# Side-chain replacements in a minibinder against an IclR-family transcriptional regulator

The surface covered by the binder centres on a strand and the loop leading into it, flanked by helices, and mixes nonpolar side chains with glutamines and exposed backbone. It belongs to an IclR-family transcriptional regulator from Gammaproteobacteria.

Target sequence: MNTNRPRPGVSGVASADRVLTVLTAFRIGDAALSLAELANRTGLIKSTIMRLVVSLEKYGLVTRLADGNYILASEVVRLNAVYQDSHDVGRHIMPRLHQLTEESGETASFYVRHGAYRLCQYRVNSPHRLRLHLQPGDMRPMDQAAGAQALQTPYAVAKAGIIPFYSCGATDPHASSVALPIYDAQEELLGALVISGPANRLSLERAQTLYEVLREAADELTRSLGGKPLYGTDQAKRKPRKDE

Starting binder sequence: SEEKADQFEKAVRALLQLLAGRTFDDIDFESENLDEQLDKIAKENLSEEKYQQFKQNYAFNKVLYS

This is the structural model for those sequences.
């Protein structure tokens, strides 16, 4: 995965870029990484990585285990807390994800654009035992998945033609999803609101039914962020609450 | 309804603009062969990956706005 490259045309400091490349090579699912794995992911030779890791260790971002492998270290936890304290839109996103999961029975996620990839920033898992297991921090390429299509949608296109995105078999042959892009008060793409689940349960027809729930949540999120709803729910167009 | 037909047309035009990067003026949305027109446009103007994206989203929107 090559998400830690600088944007094209942007110059920086090469030695700093190399340190950051090593730091950002860690992914969800890594328990620990060997020096060889780091070299493979970064394209740097092992001796260079060993020197760069000295600085990362000094700042508490990486630590070396007794077996010689590397893990992220506690400064990452502190930096996440600072991030959450400064610009934490999660207090607006999480209630909408809970709403979506409660009303659909499926996993609800919020993805953001992260370079050429989509990053799962927030999610609420389906209560079903058979469900899609996605983790916050998971990164996937911009593929044919509904969330990825949503993240590539300019505001002008969404405003002109309300396009709920649907996909089946894009990332996982047994998974389907339905998604809408979310724009902030400045009409800039903030992310994508996604319902996803097993294709045999989240069928084409089920996804069409869930579009009402999805557009309601999307517009509520937009309103809570100070933006103008796009999806036609600014009146009392609420889906019926779940019958128990 | 006429409102749903208008919404469907807007959605399909936006989808093609998104995937192809251009608009298509010669689509007859009242034609009985609309599916064939759109399939031809998509096949001729989209990569295989984007053509599959179009087909799935078209099918979804066709039912949604019916």

The 66-residue binder meets this surface with helices 1 and 3; residues numbered above 66 are always the target's. Each variant is made from, and compared with, the best design so far. All structures and changes in binding are computed, not measured.

## 1. N57Q

Binder Asn57, in helix 3, rests on target Phe165 and hydrogen-bonds to Gln149 and the Tyr166 backbone. Predicted binding under N57Q is improved. Gln57 gives up Gln149 but adds contact with Ile163 and a bond to the Pro164 backbone, probably through its longer reach. The replacement is carried forward.

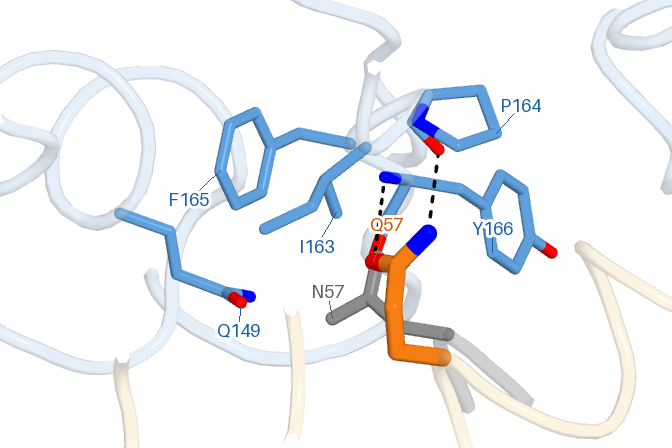
N57Q near Gln149, Pro164, Phe165 and Tyr166, with the old side chain gray, the new one orange and target residues blue. Throughout, dashed lines are the polar contacts of just the one model drawn; the text counts only contacts that most of the models share.

## 2. E2D

Glu2, in binder helix 1, has no lasting contact with the target. The modelled interface after E2D is plausibly as stable as before. Asp2 also lacks a steady partner, which may explain why the shorter acid makes little difference. Glu2 stays.

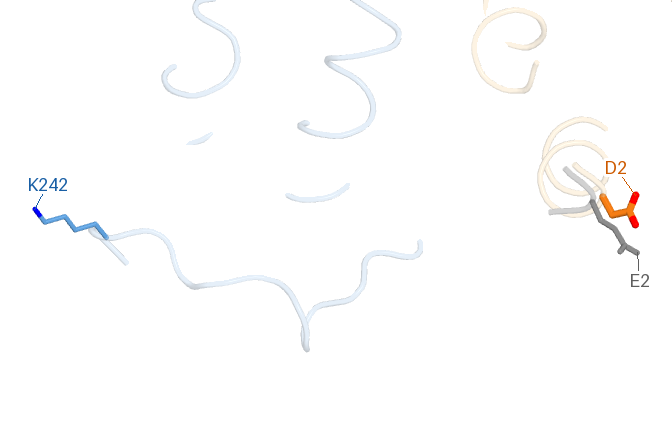
E2D with target Lys242.

## 3. E49M

Binder Glu49, in helix 3, touches and hydrogen-bonds to target Gln144. E49M is predicted to leave the complex essentially unchanged. Methionine keeps the contact without the bond, suggesting that this bond contributes little. Glu49 stays.

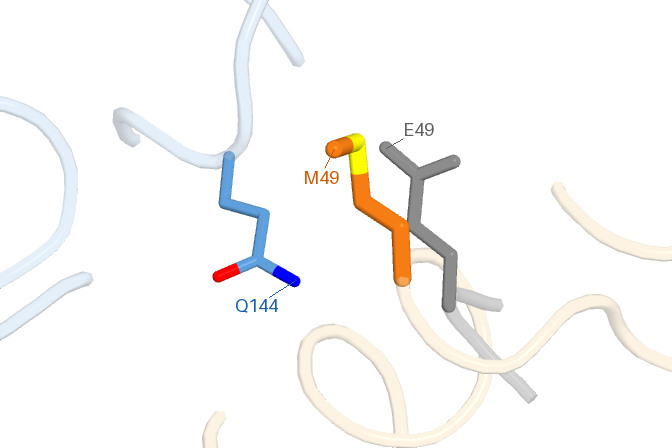
E49M with target Gln144.

## 4. A14S, Q57I and V63L

Binder Ala14 lies against Gly161 and Ile163, Gln57 against the stretch from Ile163 to Tyr166, and Val63 against Gln208. Computed binding under A14S, Q57I and V63L is improved.

Ser14 adds hydrogen bonds to the backbone of Val157 and Gly161. Ile57 loses the glutamine's backbone bonds but remains on Phe165, and Leu63 extends to Leu204. Nearby, binder Phe60 gains Phe165 and Val178, and Asn61 bonds to the Pro164 backbone. Better nonpolar packing may be responsible, although no single replacement can be credited. All three are carried forward.

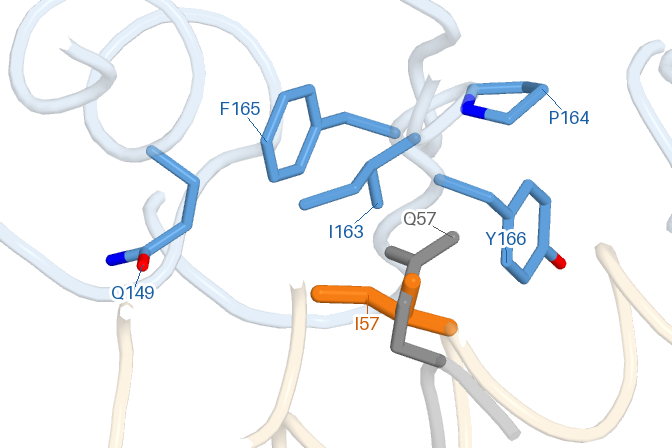
Q57I with target Gln149, Ile163, Pro164, Phe165 and Tyr166.

## 5. Q17I

Binder Gln17, in helix 1, only grazes Val157. After Q17I, the interface is predicted to be about as stable as before. Isoleucine also just brushes Val157, apparently too lightly for its hydrophobicity to help. Gln17 is retained.

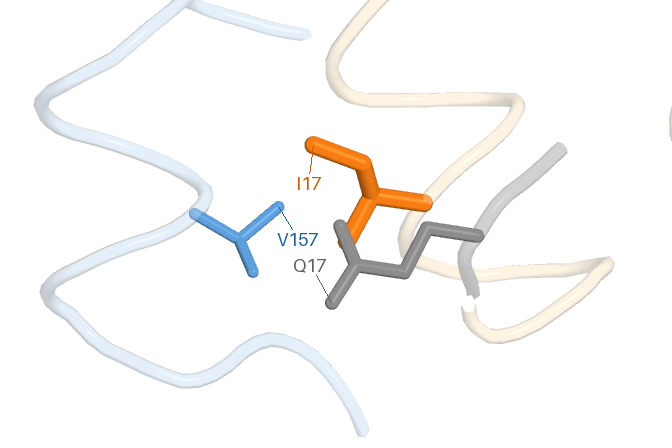
Q17I with target Val157.

## 6. S14Y

Binder Ser14 sits against Val157, Gly161 and Ile163, bonding to the backbone of the first two. S14Y is predicted to destabilize the complex greatly. Tyr14 touches Val157 and Ile162 without those bonds, and binder Ile57 and Phe60 both lose Phe165. The ring is probably too bulky for this close approach and displaces the binder. Ser14 stays.

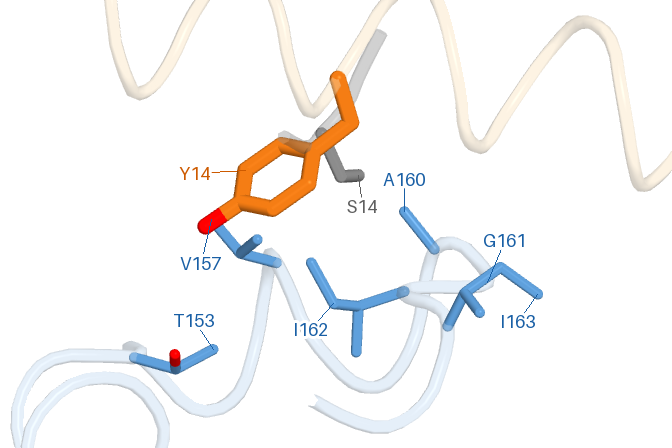
S14Y with target Val157, Gly161, Ile162 and Ile163.

## 7. I57W, F60V and L64M

Binder Ile57 touches Phe165, while Leu64 touches Pro164, Gln208 and Tyr211. Between them, Phe60 occupies a pocket lined by Pro164, Phe165, Tyr166, Val178, Leu204, Ala207 and Gln208. Predicted binding under I57W, F60V and L64M is severely impaired. The binder cannot be placed reliably, so contacts offer no explanation, though an underfilled pocket is one possibility. None is kept.

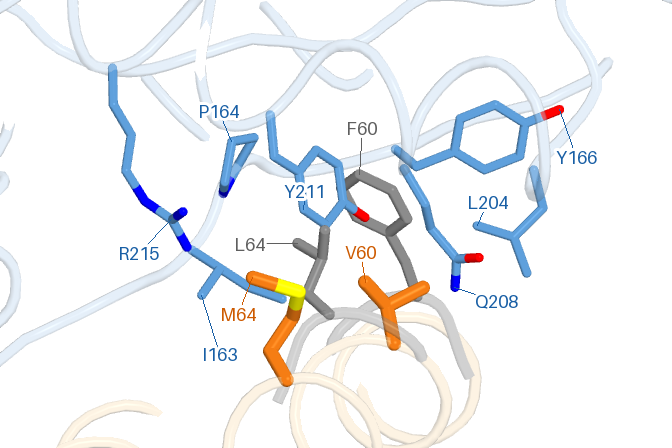
F60V and L64M with target Pro164, Tyr166, Leu204, Gln208 and Tyr211.

## 8. I57N, A59E and N61L

In the binder, Ile57 rests on Phe165, Ala59 has no steady partner, and Asn61 bonds to the Pro164 backbone. The modelled interface after I57N, A59E and N61L is plausibly as stable as before. Asn57 bonds to Gln149 and the Tyr166 backbone, Glu59 skims Leu204, and Leu61 lies on Pro164. Positions 57 and 61 trade packing and hydrogen bonding in opposite directions, so the effects may cancel. The set is not adopted.

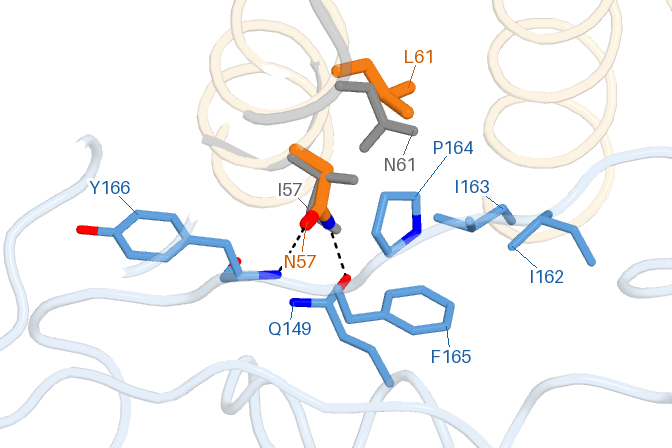
I57N and N61L with target Gln149, Pro164, Phe165 and Tyr166.

## 9. L18T

Binder Leu18 reaches from helix 1 to Phe165. L18T is computed to destabilize the complex markedly. Thr18 loses Phe165 and makes only glancing contact with Gln152, Thr153, Val157 and Ile163. It is probably too short and polar to cover the aromatic ring. Leu18 stays.

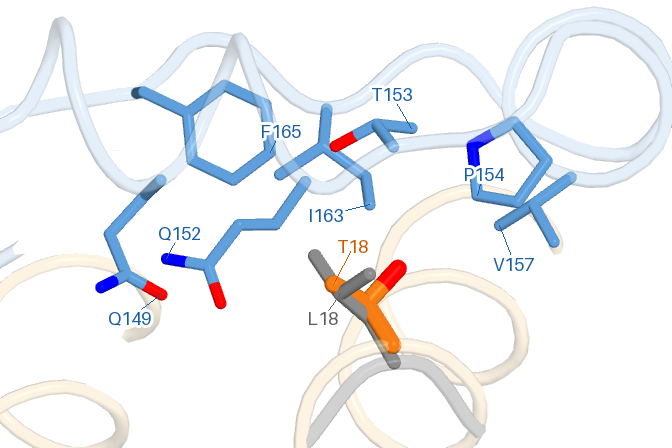
L18T with target Gln152, Thr153, Val157, Ile163 and Phe165.

## 10. L15F, N61Y and Y65I

Binder Leu15 touches Ile163, Asn61 bonds to the Pro164 backbone, and Tyr65 lies on Pro164 while bonding to the Ile162 backbone. Binding under L15F, N61Y and Y65I is predicted to be greatly impaired. No dependable bound arrangement emerges. Crowding of the target loop by two new rings, or loss of the Tyr65 bond, could contribute, but the causes cannot be separated. The set is discarded.

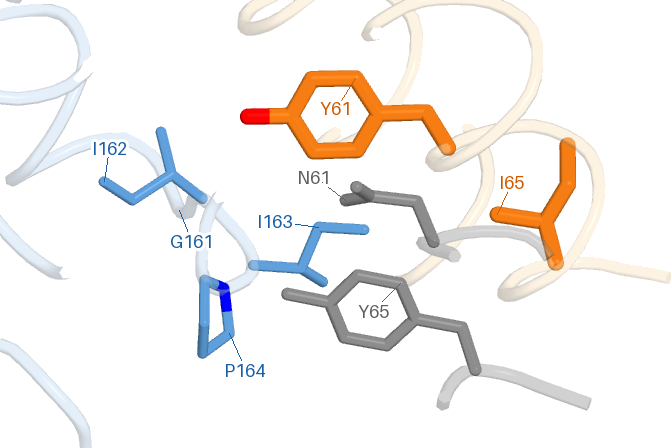
N61Y and Y65I with target Gly161, Ile162, Ile163 and Pro164.

## 11. L63S

Binder Leu63 lies against Leu204 and Gln208, and its backbone bonds to the latter. The modelled interface after L63S is far less stable. Ser63 hydrogen-bonds to Gln208 but loses the packing on both residues, suggesting that a polar contact cannot substitute for nonpolar bulk here. Leu63 is retained.

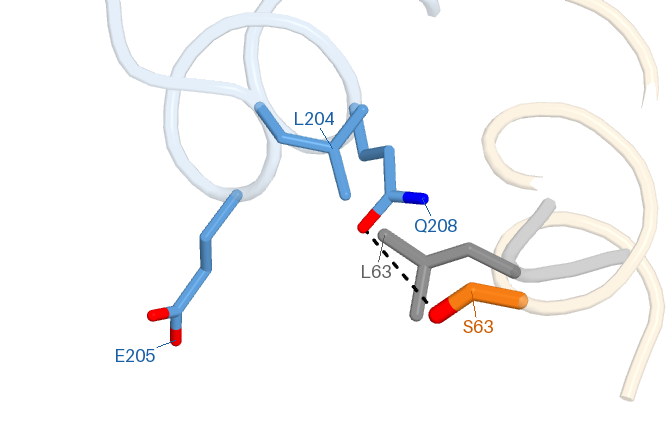
L63S with target Leu204, Glu205 and Gln208.

## 12. A11I, L19A and I57R

Binder Ala11 lightly touches the loop from Gly161 to Ile163, Leu19 grazes Gln149, and Ile57 rests on Phe165. Together, A11I, L19A and I57R are predicted to destabilize the complex severely. The binder's placement becomes uncertain, so crowding at the loop or a charge buried beside Phe165 can only be conjectured. None is carried forward.

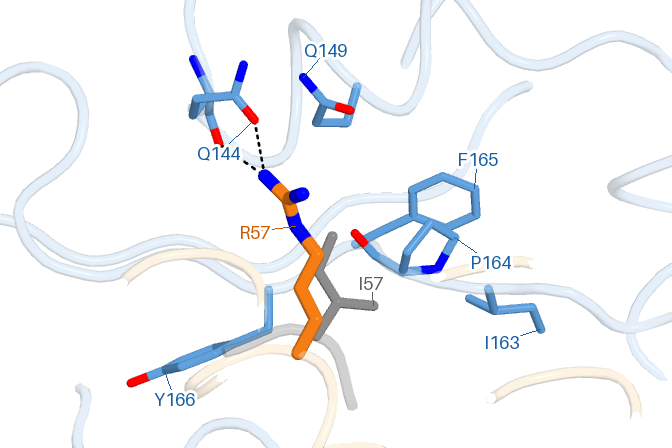
I57R with target Gln144, Gln149, Phe165 and Tyr166.

## 13. F60W

Binder Phe60 fills the pocket between the Phe165 strand and the helix bearing Leu204. Computed binding under F60W is impaired. Trp60 keeps the same neighbours and adds Tyr211, but binder Asn61 loses its bond to the Pro164 backbone and Ser14 its packing on Val157. The larger ring seems to fit at the expense of contacts elsewhere. Phe60 stays.

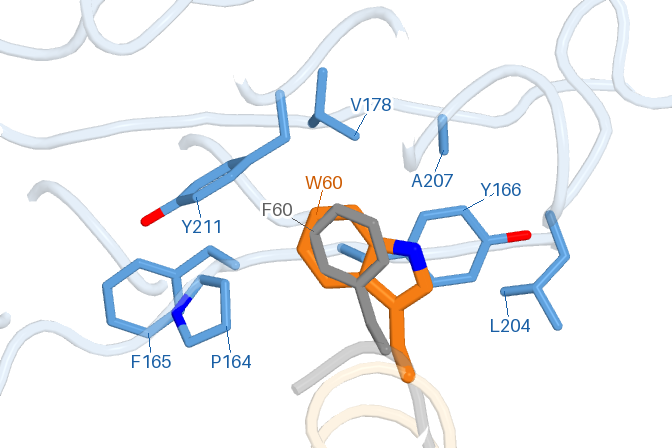
F60W with target Pro164, Phe165, Tyr166, Val178, Leu204 and Tyr211.

## 14. S14A

Binder Ser14 touches Ile163 and bonds to the backbone of Val157 and Gly161. The predicted interface after S14A is about as stable as before. Alanine loses both bonds yet still fits against Gly161 and Ile163. Small size thus appears more important than the hydroxyl, and the gain in variant 4 may owe more to its other replacements. Ser14 is retained.

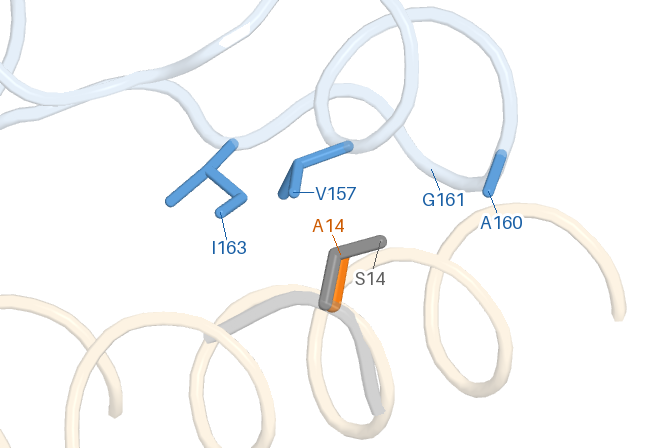
S14A with target Val157, Ala160, Gly161 and Ile163.

## 15. L19Q

Binder Leu19 makes marginal contact with Gln149. Predicted binding under L19Q is preserved. Gln19 is equally peripheral and forms no new bond to the target, consistent with a position that accepts either polarity. Leu19 stays.

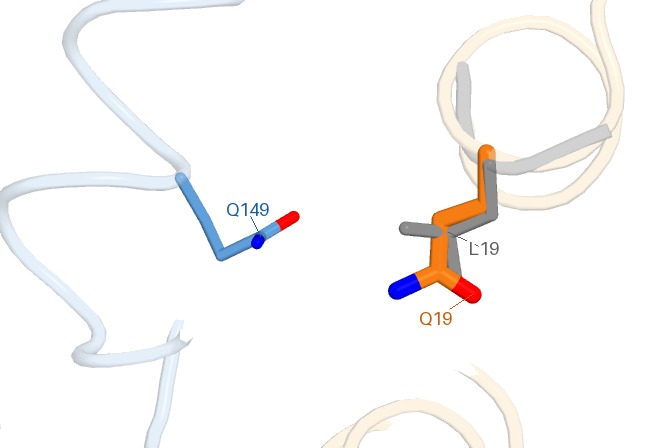
L19Q with target Gln149.

## 16. F60V

The ring of binder Phe60 contacts Tyr166, Val178, Leu204 and the rest of its pocket. F60V alone is predicted to destabilize the complex greatly. The binder has no reliable position, presumably because valine is too short to fill the pocket. This replacement could by itself account for variant 7, and it is not kept.

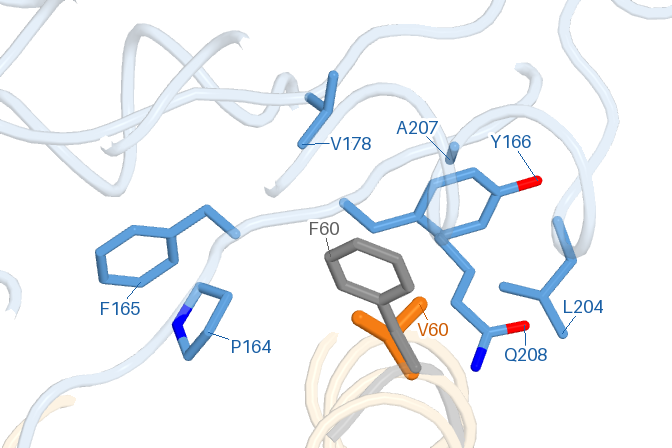
F60V laid onto the earlier design's pose, with target Phe165, Tyr166, Val178 and Leu204.

## 17. I57N, F60L and L63I

Along binder helix 3, Ile57 touches Phe165, Phe60 fills its pocket, and Leu63 covers Leu204 and Gln208. Computed binding under I57N, F60L and L63I is strongly impaired. The model is too uncertain to assign contacts. Since Asn57 is tolerated in variant 8, loss of the ring is a likelier cause, though neither F60L nor L63I is tested alone. The set is dropped.

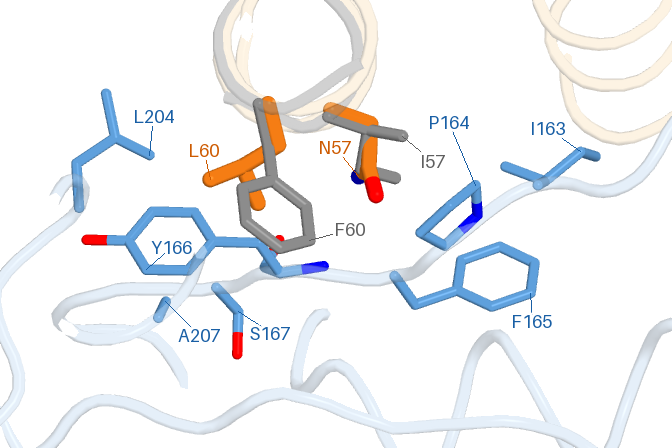
F60L and I57N laid onto the earlier design's pose, with target Pro164, Phe165, Tyr166 and Leu204.

## 18. L64V

Binder Leu64 touches Pro164, Gln208 and Tyr211. The modelled interface after L64V is plausibly more stable. Val64 releases Gln208 but keeps Pro164 and Tyr211, while binder Phe60 gains Tyr211 and Asn61 settles against Pro164. The smaller side chain may let helix 3 seat more closely. The replacement is kept.

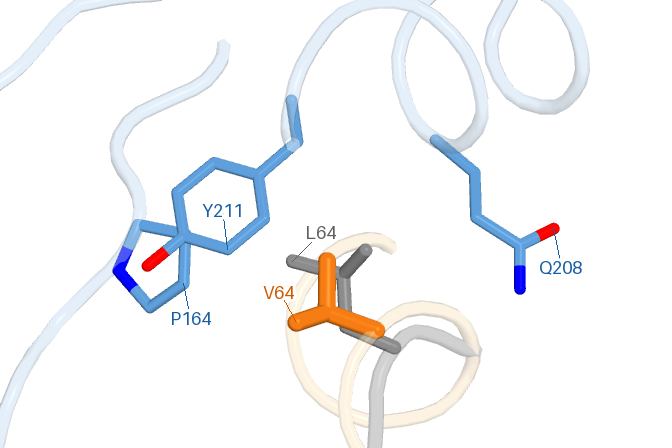
L64V with target Pro164, Gln208 and Tyr211.

## The best design and what the target favors

The best design overall carries A14S, N57I, V63L and L64V. Its predicted binding is far better than that of the starting design, and its interface is modelled with confidence.

Final binder sequence: SEEKADQFEKAVRSLLQLLAGRTFDDIDFESENLDEQLDKIAKENLSEEKYQQFKQIYAFNKLVYS

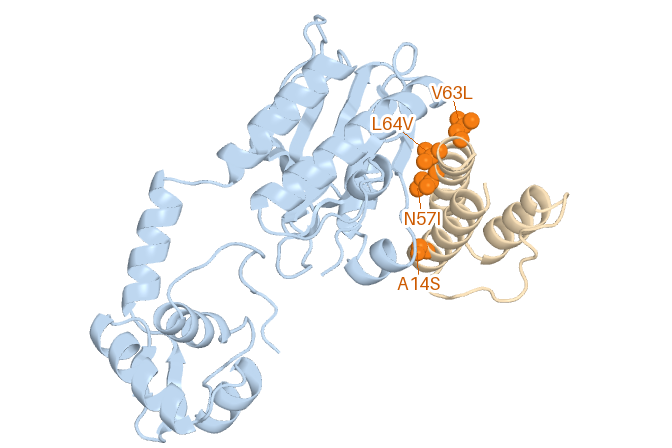
The whole final complex, with the target pale blue, the binder pale orange and side chains that differ from the start as orange spheres.

The predictions favor an interface carried by closely fitted nonpolar side chains: phenylalanine at binder position 60 in the pocket beside Tyr166 and Val178, leucine at 18 over Phe165, and leucine at 63 against Leu204 and Gln208. They prefer valine to leucine at 64, and a small residue, serine or alanine, at 14. Position 57 accommodates either glutamine bonding to the target backbone or isoleucine resting on Phe165. Binder Gln56, Asn61 and Tyr65 also bond to the target backbone, although their individual contributions are untested.

The replacements tried at peripheral positions 2, 17, 19 and 49 make little predicted difference. The predictions argue against a bulky ring at 14, short polar residues at 18 or 63, and either shrinking or enlarging the phenylalanine at 60.